Minibinder designs against a RelE/ParE family toxin

The target is a type II toxin-antitoxin system RelE/ParE family toxin from Asticcacaulis.

Target sequence: MSAVKFSLSRQAEHDIREIEDYSAHRGSDKKAADYVRGLFAAFEKLAQRPGIGRARPDIPPPYLVYTVGSHLIIYRYNPKLECVEILNVLHPAMDIEKRLSEAIKEVHKGDADGTR

Starting binder sequence: MSIEEFRAFLKKMLEALERQYEEVEERLKKSKGPDGEVLERMAVRLDNLWVRTMLELLEVNRQQ

Folding the sequences together gives this model.
Amino acid sequence: MSAVKFSLSRQAEHDIREIEDYSAHRGSDKKAADYVRGLFAAFEKLAQRPGIGRARPDIPPPYLVYTVGSHLIIYRYNPKLECVEILNVLHPAMDIEKRLSEAIKEVHKGDADGTR
Amino acid sequence: MSIEEFRAFLKKMLEALERQYEEVEERLKKSKGPDGEVLERMAVRLDNLWVRTMLELLEVNRQQ
């Protein structure tokens, strides 16, 4: 297994844990596990082909959107690191603008502190 | 164990989990009844462990 070419923001990790919890309560364990593994397969696909997402007016550049199942993957490509950065994994019923604003602020705080 | 050794260990775990999962899924395609139920539980456990291991690797990658 080569180097992983995607990263998850702290908010994206939190989003995935919420999805795991929700899916475990709503369906069969097999379907829930398959769904979450499918999110990671999509992250790998985006890492291979960063341009397959779509820009949306409600999502600030340089972030793109890719749909998997009932969720939206919000991400950007970092050309310096040659890596796809996953910002959030959100259900369309969520307040997307608020969630993105919070996640973007957290990413930029990390950048300004030099943690990346 | 060094950070690089730990990263390598996590990558080897992920590869092993992927191989085990593929083997279970192959058996599951051929199974019927109670054997399929056991294999489904195995597949679920392998998927869950894969996700946890991947999250750990991503955390290690973040800390460098």

All structures and binding effects here are model predictions, and experiments might show something different.

We begin by changing Asp47 to Ile in the binder's second helix. The aspartate lies against the target's Ala33 and forms a salt bridge with Arg37, but it is also near the negative Asp34. Predicted binding is improved, and this becomes the running best. Isoleucine still rests on Ala33 and Arg37, so shedding the repulsion and adding a nonpolar surface probably outweighs the lost bridge.

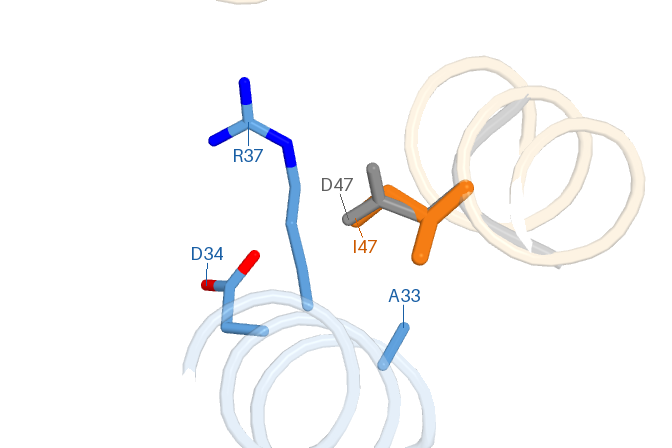
Asp47 to Ile beside target Ala33, Asp34 and Arg37, with the old side chain gray, the new one orange and the target blue. Throughout, dashed lines are the polar contacts of just the one model drawn; the discussion ignores those that don't recur across predictions.

Next we take Leu58 to Gly, further along the same helix, where leucine leans on the target's Phe6 and Leu8. This design ranks lower. Glycine only grazes target Glu13, and although the binder's Met54 now reaches Phe6, that apparently does not replace the lost hydrophobic contact.

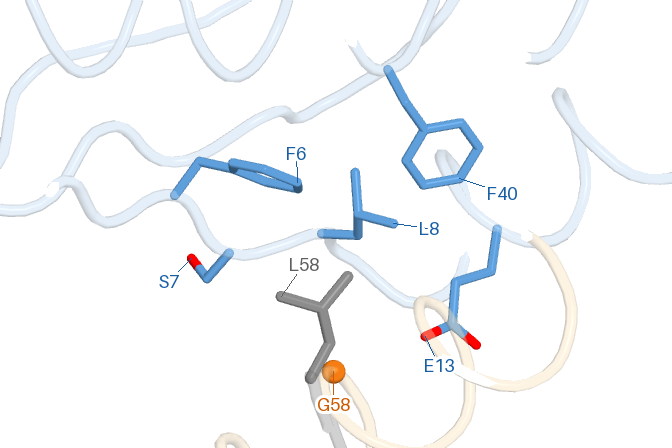
Leu58 to Gly, with target Phe6, Leu8, Glu13 and Phe40.

Now we combine Glu25 to Asp, Ile47 to Leu and Leu58 to Ser. Glu25, in the first helix, pairs with target Lys30, while Ile47 covers Ala33 and Arg37, and Leu58 covers Phe6 and Leu8. Predicted affinity is much lower. Asp25 keeps the salt bridge, Leu47 adds contact with Asp34, and Ser58 hydrogen-bonds to the Leu8 backbone but leaves Phe6. Any of the three could contribute to the loss.

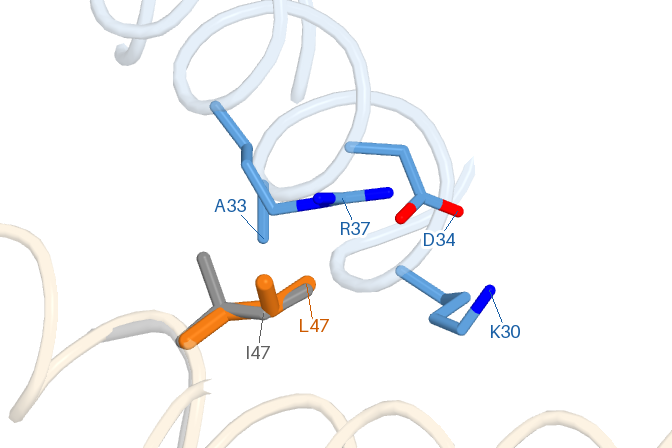
Ile47 to Leu, with target Lys30, Ala33, Asp34 and Arg37.

What about Ile47 to Leu alone, at the position touching target Ala33 and Arg37? It is inferior by the score. Leucine keeps both partners and also meets Asp34, while the binder's Val44 loses contact with Ala33. The two side chains are isomers, so shape presumably matters here as well as hydrophobicity.

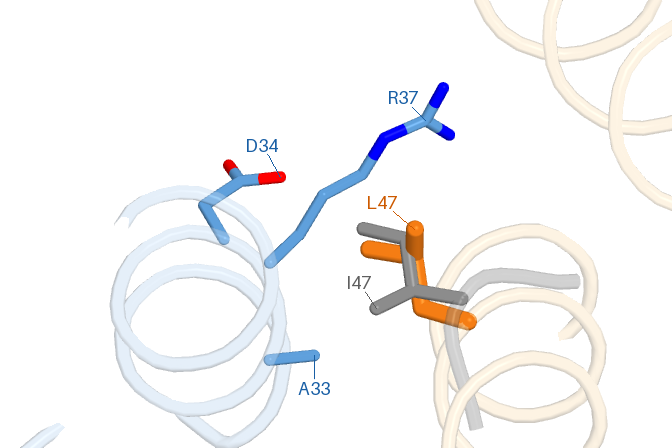
Ile47 to Leu, with target Ala33, Asp34 and Arg37.

The next design carries Tyr21 to Ile, Val51 to Ile and Glu59 to Ser. Tyr21 touches target Arg37, Val51 touches Phe40, and Glu59 pairs with Arg10 while sitting near the like-charged Glu13. The combination is computed to be favorable, and all three replacements join the running best. Ile21 only brushes Arg37, Ile51 rests on Val36, and the binder's Glu25 gains a salt bridge to Arg37. That bridge may help, as may removing a negative charge beside Glu13, but we cannot divide the credit.

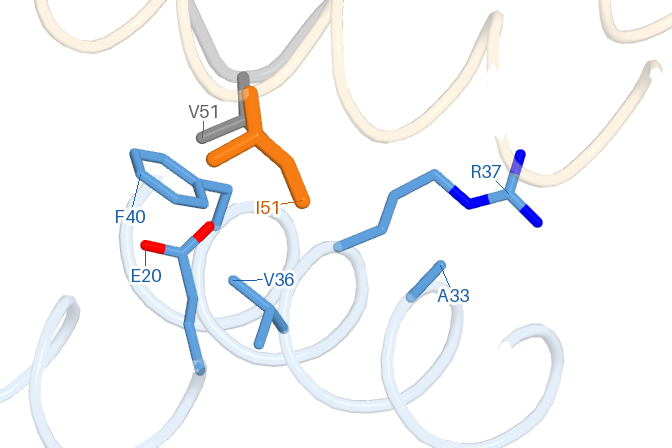
Val51 to Ile, with target Glu20, Ala33, Val36, Arg37 and Phe40.

On that background we try Arg7 to Gln, Val44 to Thr and Leu58 to Gly. Arg7 has no lasting target contact, Val44 sits on the target's Asp29 and Lys30, and Leu58 still covers Phe6 and Leu8. Predicted affinity is higher, making this the running best. Gln7 skims target Lys5, Thr44 keeps valine's partners, and Gly58 makes a backbone-to-backbone hydrogen bond with Leu8. The binder's Met54 picks up Phe6 and Glu44, and Leu55 picks up Ile16.

Remember that Gly58 alone ranked lower, without that hydrogen bond. Perhaps in this setting it lets the helix settle closer, though the other replacements could be responsible for the gain.

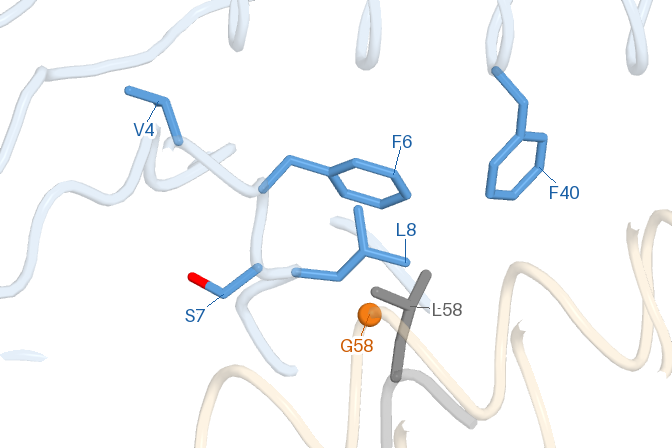
Leu58 to Gly, with target Val4, Phe6, Ser7, Leu8 and Phe40.

We then change the binder's Gln7 to Arg, Lys30 to Arg and Gly58 to Ala. Gln7 hardly reaches target Lys5, the binder's Lys30 has no regular partner, and Gly58 bonds to the Leu8 backbone. Predicted binding is reduced. Neither arginine engages the target, and alanine touches Phe6 and Leu8 without the hydrogen bond. The binder's Leu55 also loses Ile16, and Arg52 loses its bridge to Glu20. The added methyl group may hold the helix away, although it is not tested alone.

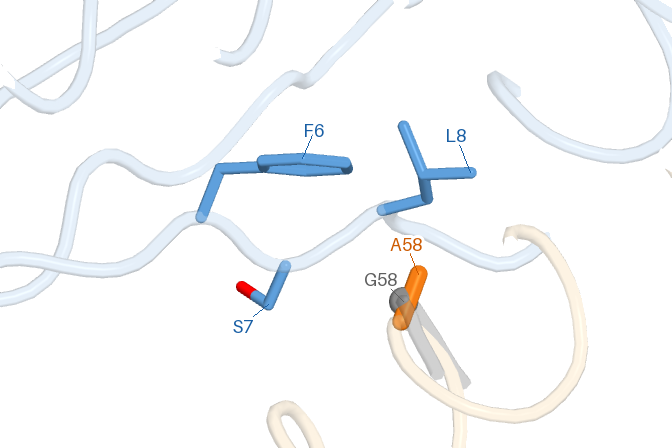
Gly58 to Ala, with target Phe6, Ser7 and Leu8.

Consider Glu25 to Gln, Leu55 to Lys and Arg62 to Lys. Glu25 bridges the target's Lys30 and Arg37, Leu55 lies on Ile16 and Phe40, and Arg62 binds the Leu8 backbone and Glu13. The design ranks far lower, and the model cannot place it reliably. Neutralizing Glu25, putting a charge on a hydrophobic patch and losing arginine's hydrogen-bonding reach are all plausible costs.

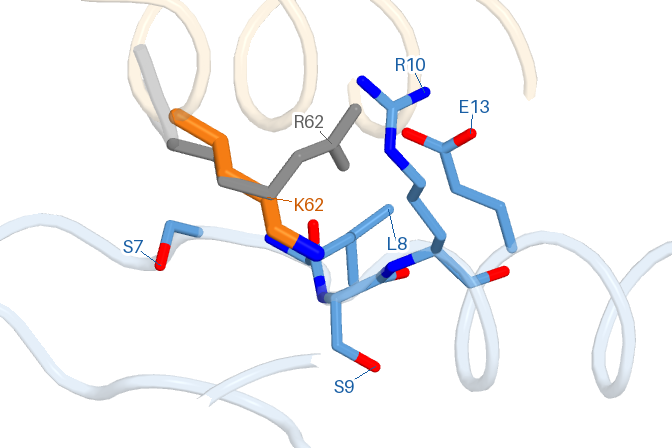
Arg62 to Lys, overlaid on the earlier design's pose, with target Ser7, Leu8, Ser9, Arg10 and Glu13.

Here is a single replacement, Glu25 to Leu. Besides bridging target Lys30 and Arg37, the glutamate sits near the negative Asp34. The change is computed to be strongly unfavorable, and no dependable bound structure emerges. Leucine cannot form salt bridges, which suggests that they matter much more than the repulsion from Asp34.

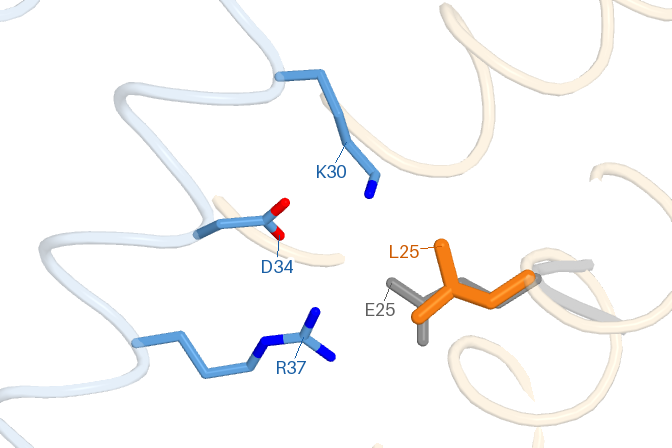
Glu25 to Leu, overlaid on the earlier design's pose, with target Lys30, Asp34 and Arg37.

We turn to three neighbors: Ile47 to Glu, Asn48 to Gln and Leu49 to Gln. Ile47 now touches target Lys30, Ala33 and Arg37, Asn48 grazes Ala33, and Leu49 has no consistent target contact. Predicted affinity is lower. Glu47 bridges to Lys30, but the binder's Glu25 loses that partner, and the glutamines offer little contact. A negative charge is also back beside Asp34, probably at a cost.

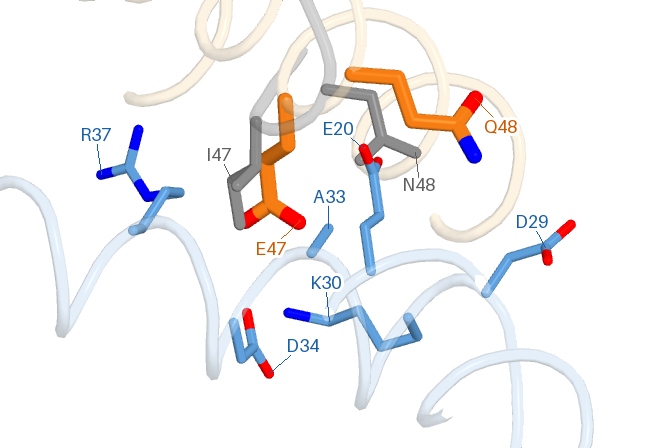
Ile47 to Glu and Asn48 to Gln, with target Glu20, Asp29, Lys30, Ala33, Asp34 and Arg37.

Next comes Trp50 to Tyr, where the tryptophan spans the target's Arg37 and Phe40. The variant is inferior by the score. Tyrosine keeps Arg37 but loses Phe40, and the binder's Ser59 loses a hydrogen bond to Glu13. The smaller ring seems unable to cover both of tryptophan's partners.

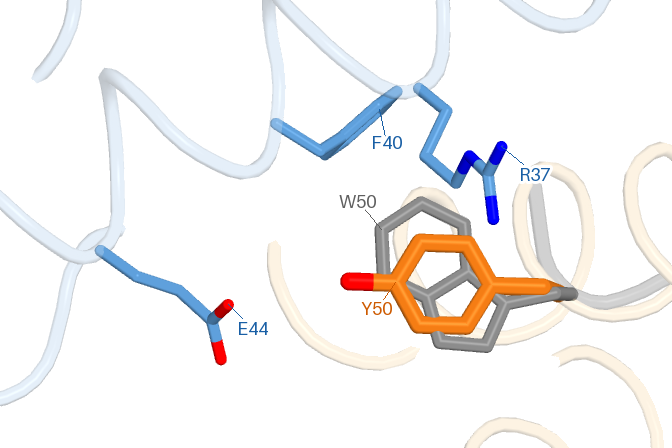
Trp50 to Tyr, with target Arg37, Phe40 and Glu44.

Another design brings together Glu40 to Leu, Leu55 to Ile and Ser59 to Pro. Glu40 rests against target Lys30, Leu55 against Ile16 and Phe40, and Ser59 hydrogen-bonds to Glu13. Predicted binding is greatly reduced, and the binder's placement is uncertain. Proline is a natural suspect, since it disrupts helices and lacks serine's hydroxyl, but it does not come alone.

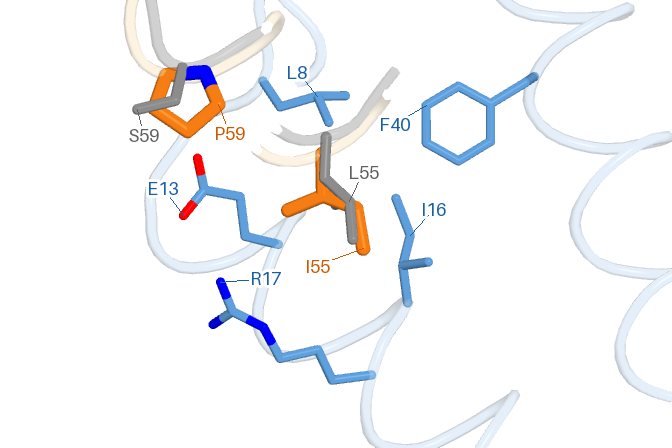
Leu55 to Ile and Ser59 to Pro, with target Leu8, Glu13, Ile16, Arg17 and Phe40.

Now take Glu25 to Leu with Ile51 to Asp and Asn61 to Glu. Glu25 holds the target's Lys30 and Arg37, Ile51 contacts Val36, and Asn61 hydrogen-bonds to the Phe6 backbone. This ranks far lower, with no trustworthy model of the complex. Leu25 already had that effect by itself, so we learn little about the added acids.

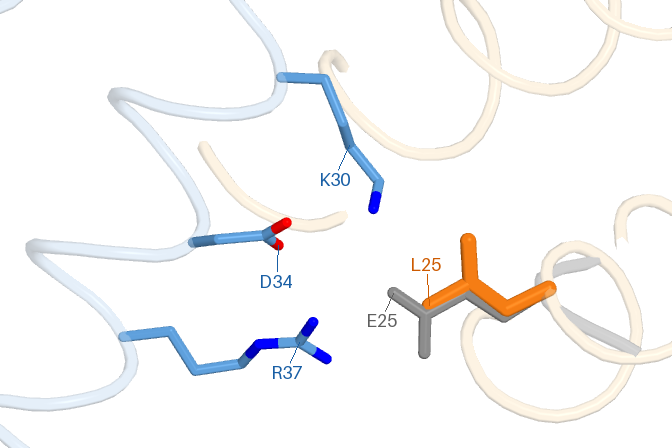
Glu25 to Leu, overlaid on the earlier design's pose, with target Lys30, Asp34 and Arg37.

Along the second helix we make Ile47 to Val, Met54 to Glu and Leu55 to Val. Ile47 lies on target Lys30, Ala33 and Arg37, Met54 on Phe6, Phe40 and Glu44, and Leu55 on Ile16 and Phe40. Predicted affinity is much lower, and the model finds no convincing arrangement. The valines offer less nonpolar surface, and Glu54 would put a charge among aromatic rings and near Glu44, all likely drawbacks.

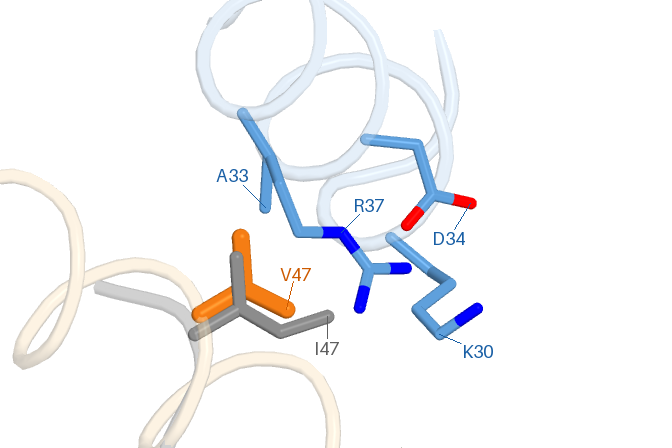
Ile47 to Val, overlaid on the earlier design's pose, with target Lys30, Ala33, Asp34 and Arg37.

Then we introduce aromatic rings with Ile47 to Tyr, Leu55 to Tyr and Gln64 to Tyr. Ile47 serves the target patch around Ala33, Leu55 meets Ile16 and Phe40, and the terminal Gln64 has no stable partner. The result is far inferior by the score. Yet Tyr47 reaches Asp34, Tyr55 adds Glu13 and a hydrogen bond to the Arg17 backbone, and Tyr64 finds Leu81. The binder's Glu25 and Ala43 both lose target Lys30, so the extra bulk may disturb the existing fit.

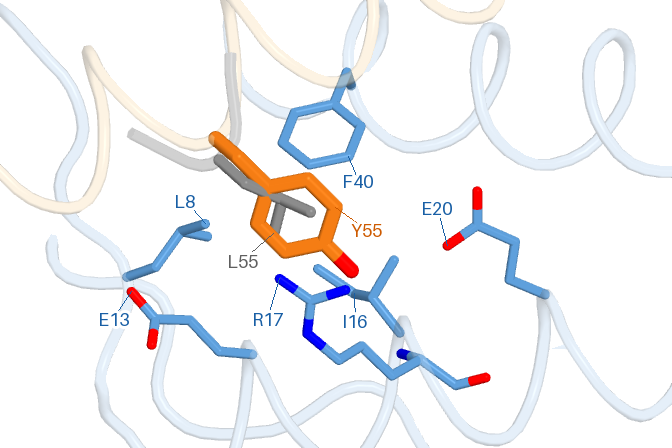
Leu55 to Tyr, with target Leu8, Glu13, Ile16, Arg17, Glu20 and Phe40.

Our next combination is Ala43 to Ile, Arg52 to Gln and Leu55 to Asp. Ala43 touches target Lys30, Arg52 pairs with Glu20 near the positive Arg17, and Leu55 sits on Ile16 and Phe40. It is computed to be highly unfavorable, leaving the binding geometry unresolved. Aspartate seems poorly suited to those hydrophobic partners, though losing the Glu20 bridge or crowding Lys30 could also matter.

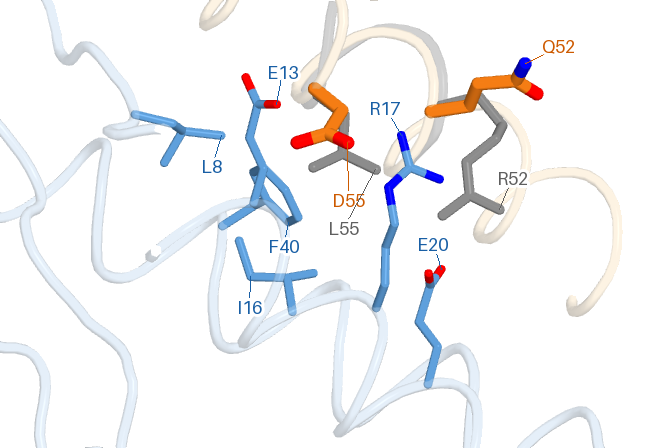
Leu55 to Asp and Arg52 to Gln, overlaid on the earlier design's pose, with target Glu13, Ile16, Arg17, Glu20 and Phe40.

We also try Glu15 to Ala with Ile47 to Glu and Asn48 to Gln. Glu15 has no persistent target contact here, Ile47 touches Lys30, Ala33 and Arg37, and Asn48 skims Ala33. Predicted binding is sharply reduced. Glu47 bridges both Lys30 and Arg37 but again neighbors Asp34, so added salt bridges need not pay off. Ala15 stays clear of the target, and the contacts do not explain why this fares worse than the earlier Glu47 design.

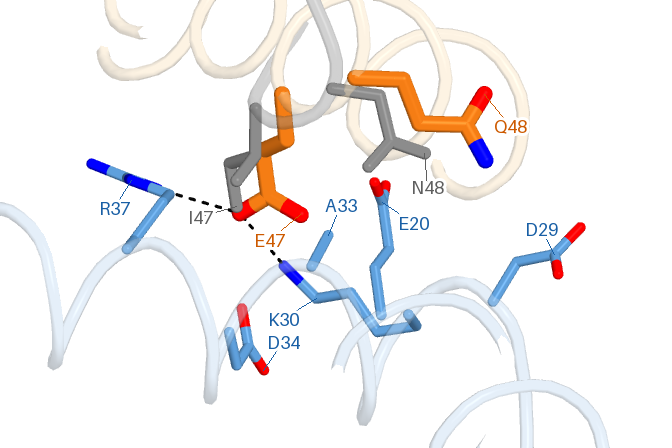
Ile47 to Glu and Asn48 to Gln, with target Glu20, Asp29, Lys30, Ala33, Asp34 and Arg37.

Near the binder's C-terminus we change Asn61 to Leu. The asparagine hydrogen-bonds to the backbone of target Phe6 and touches Ser7. The design ranks lower. Leucine contacts both residues but cannot make that bond, and the binder's Ser59 loses its bond to Glu13. This stretch of target backbone appears to want a suitable hydrogen-bonding partner.

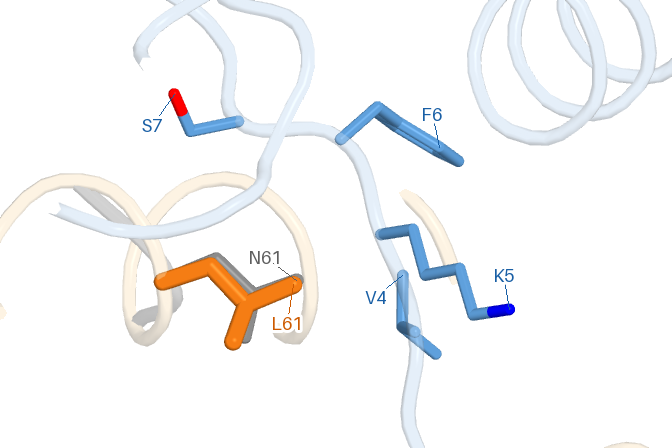
Asn61 to Leu, with target Val4, Lys5, Phe6 and Ser7.

Now consider Glu25 to Tyr, Ile47 to Ala and Arg62 to His. Glu25 bridges target Lys30 and Arg37, Ile47 covers those residues and Ala33, and Arg62 engages Leu8, Ser9 and Glu13. Predicted affinity is far lower, and the model settles on no credible complex. Losing the acid at position 25 may be enough, though the shorter side chains at 47 and 62 probably give up useful contacts too.

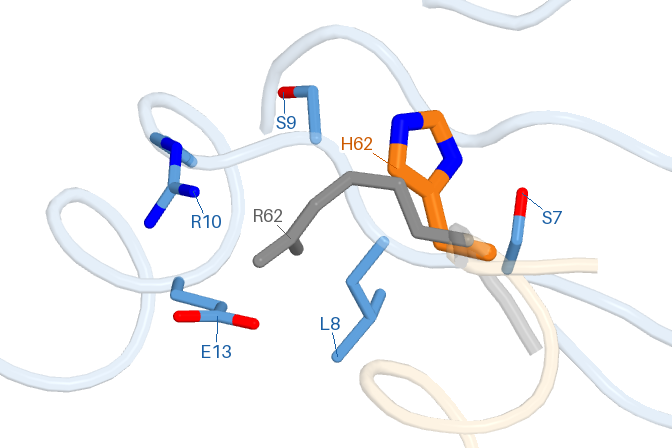
Arg62 to His, overlaid on the earlier design's pose, with target Ser7, Leu8, Ser9, Arg10 and Glu13.

The best design overall is therefore the sixth, which carries Arg7 to Gln, Tyr21 to Ile, Val44 to Thr, Asp47 to Ile, Val51 to Ile, Leu58 to Gly and Glu59 to Ser. It ranks far higher than the start, and its interface is predicted with confidence.

Final binder sequence: MSIEEFQAFLKKMLEALERQIEEVEERLKKSKGPDGEVLERMATRLINLWIRTMLELGSVNRQQ

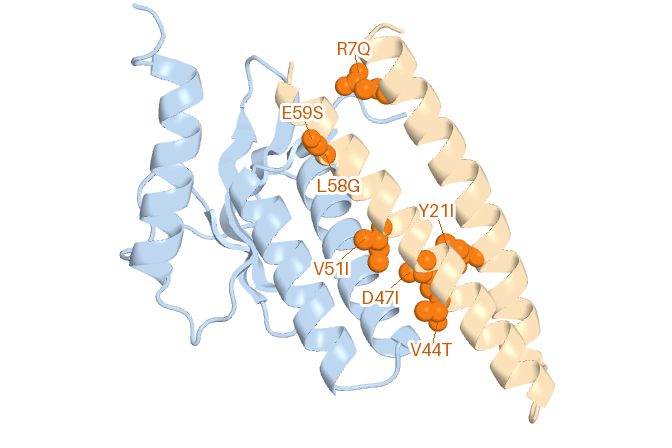
The whole final complex, with the target pale blue, the binder pale orange and side chains that differ from the start as orange spheres.

So what does this target want? The predictions favor an acid at binder position 25, facing the target's Lys30 and Arg37, and isoleucine at 47, over Ala33. They favor a continuing nonpolar face, with the large ring of Trp50 across Arg37 and Phe40, Ile51 on Val36, and Met54 and Leu55 against Phe6, Phe40 and Ile16. The evidence for those last three positions comes only from combined replacements.

Toward the end of the second helix, the predictions favor polar contacts: binder Asn61 and Arg62 with the target's Phe6 and Leu8 backbone, and Ser59 and Arg62 with Glu13. Glycine at 58 suits the final setting, where it bonds to Leu8, but should not be assumed to work elsewhere. They argue against removing the charge at 25, placing an acid at 47 beside Asp34, shrinking Trp50 or making 61 hydrophobic, and, less certainly, against charges on the nonpolar face, extra bulk at 47 and 55, or proline within the helix.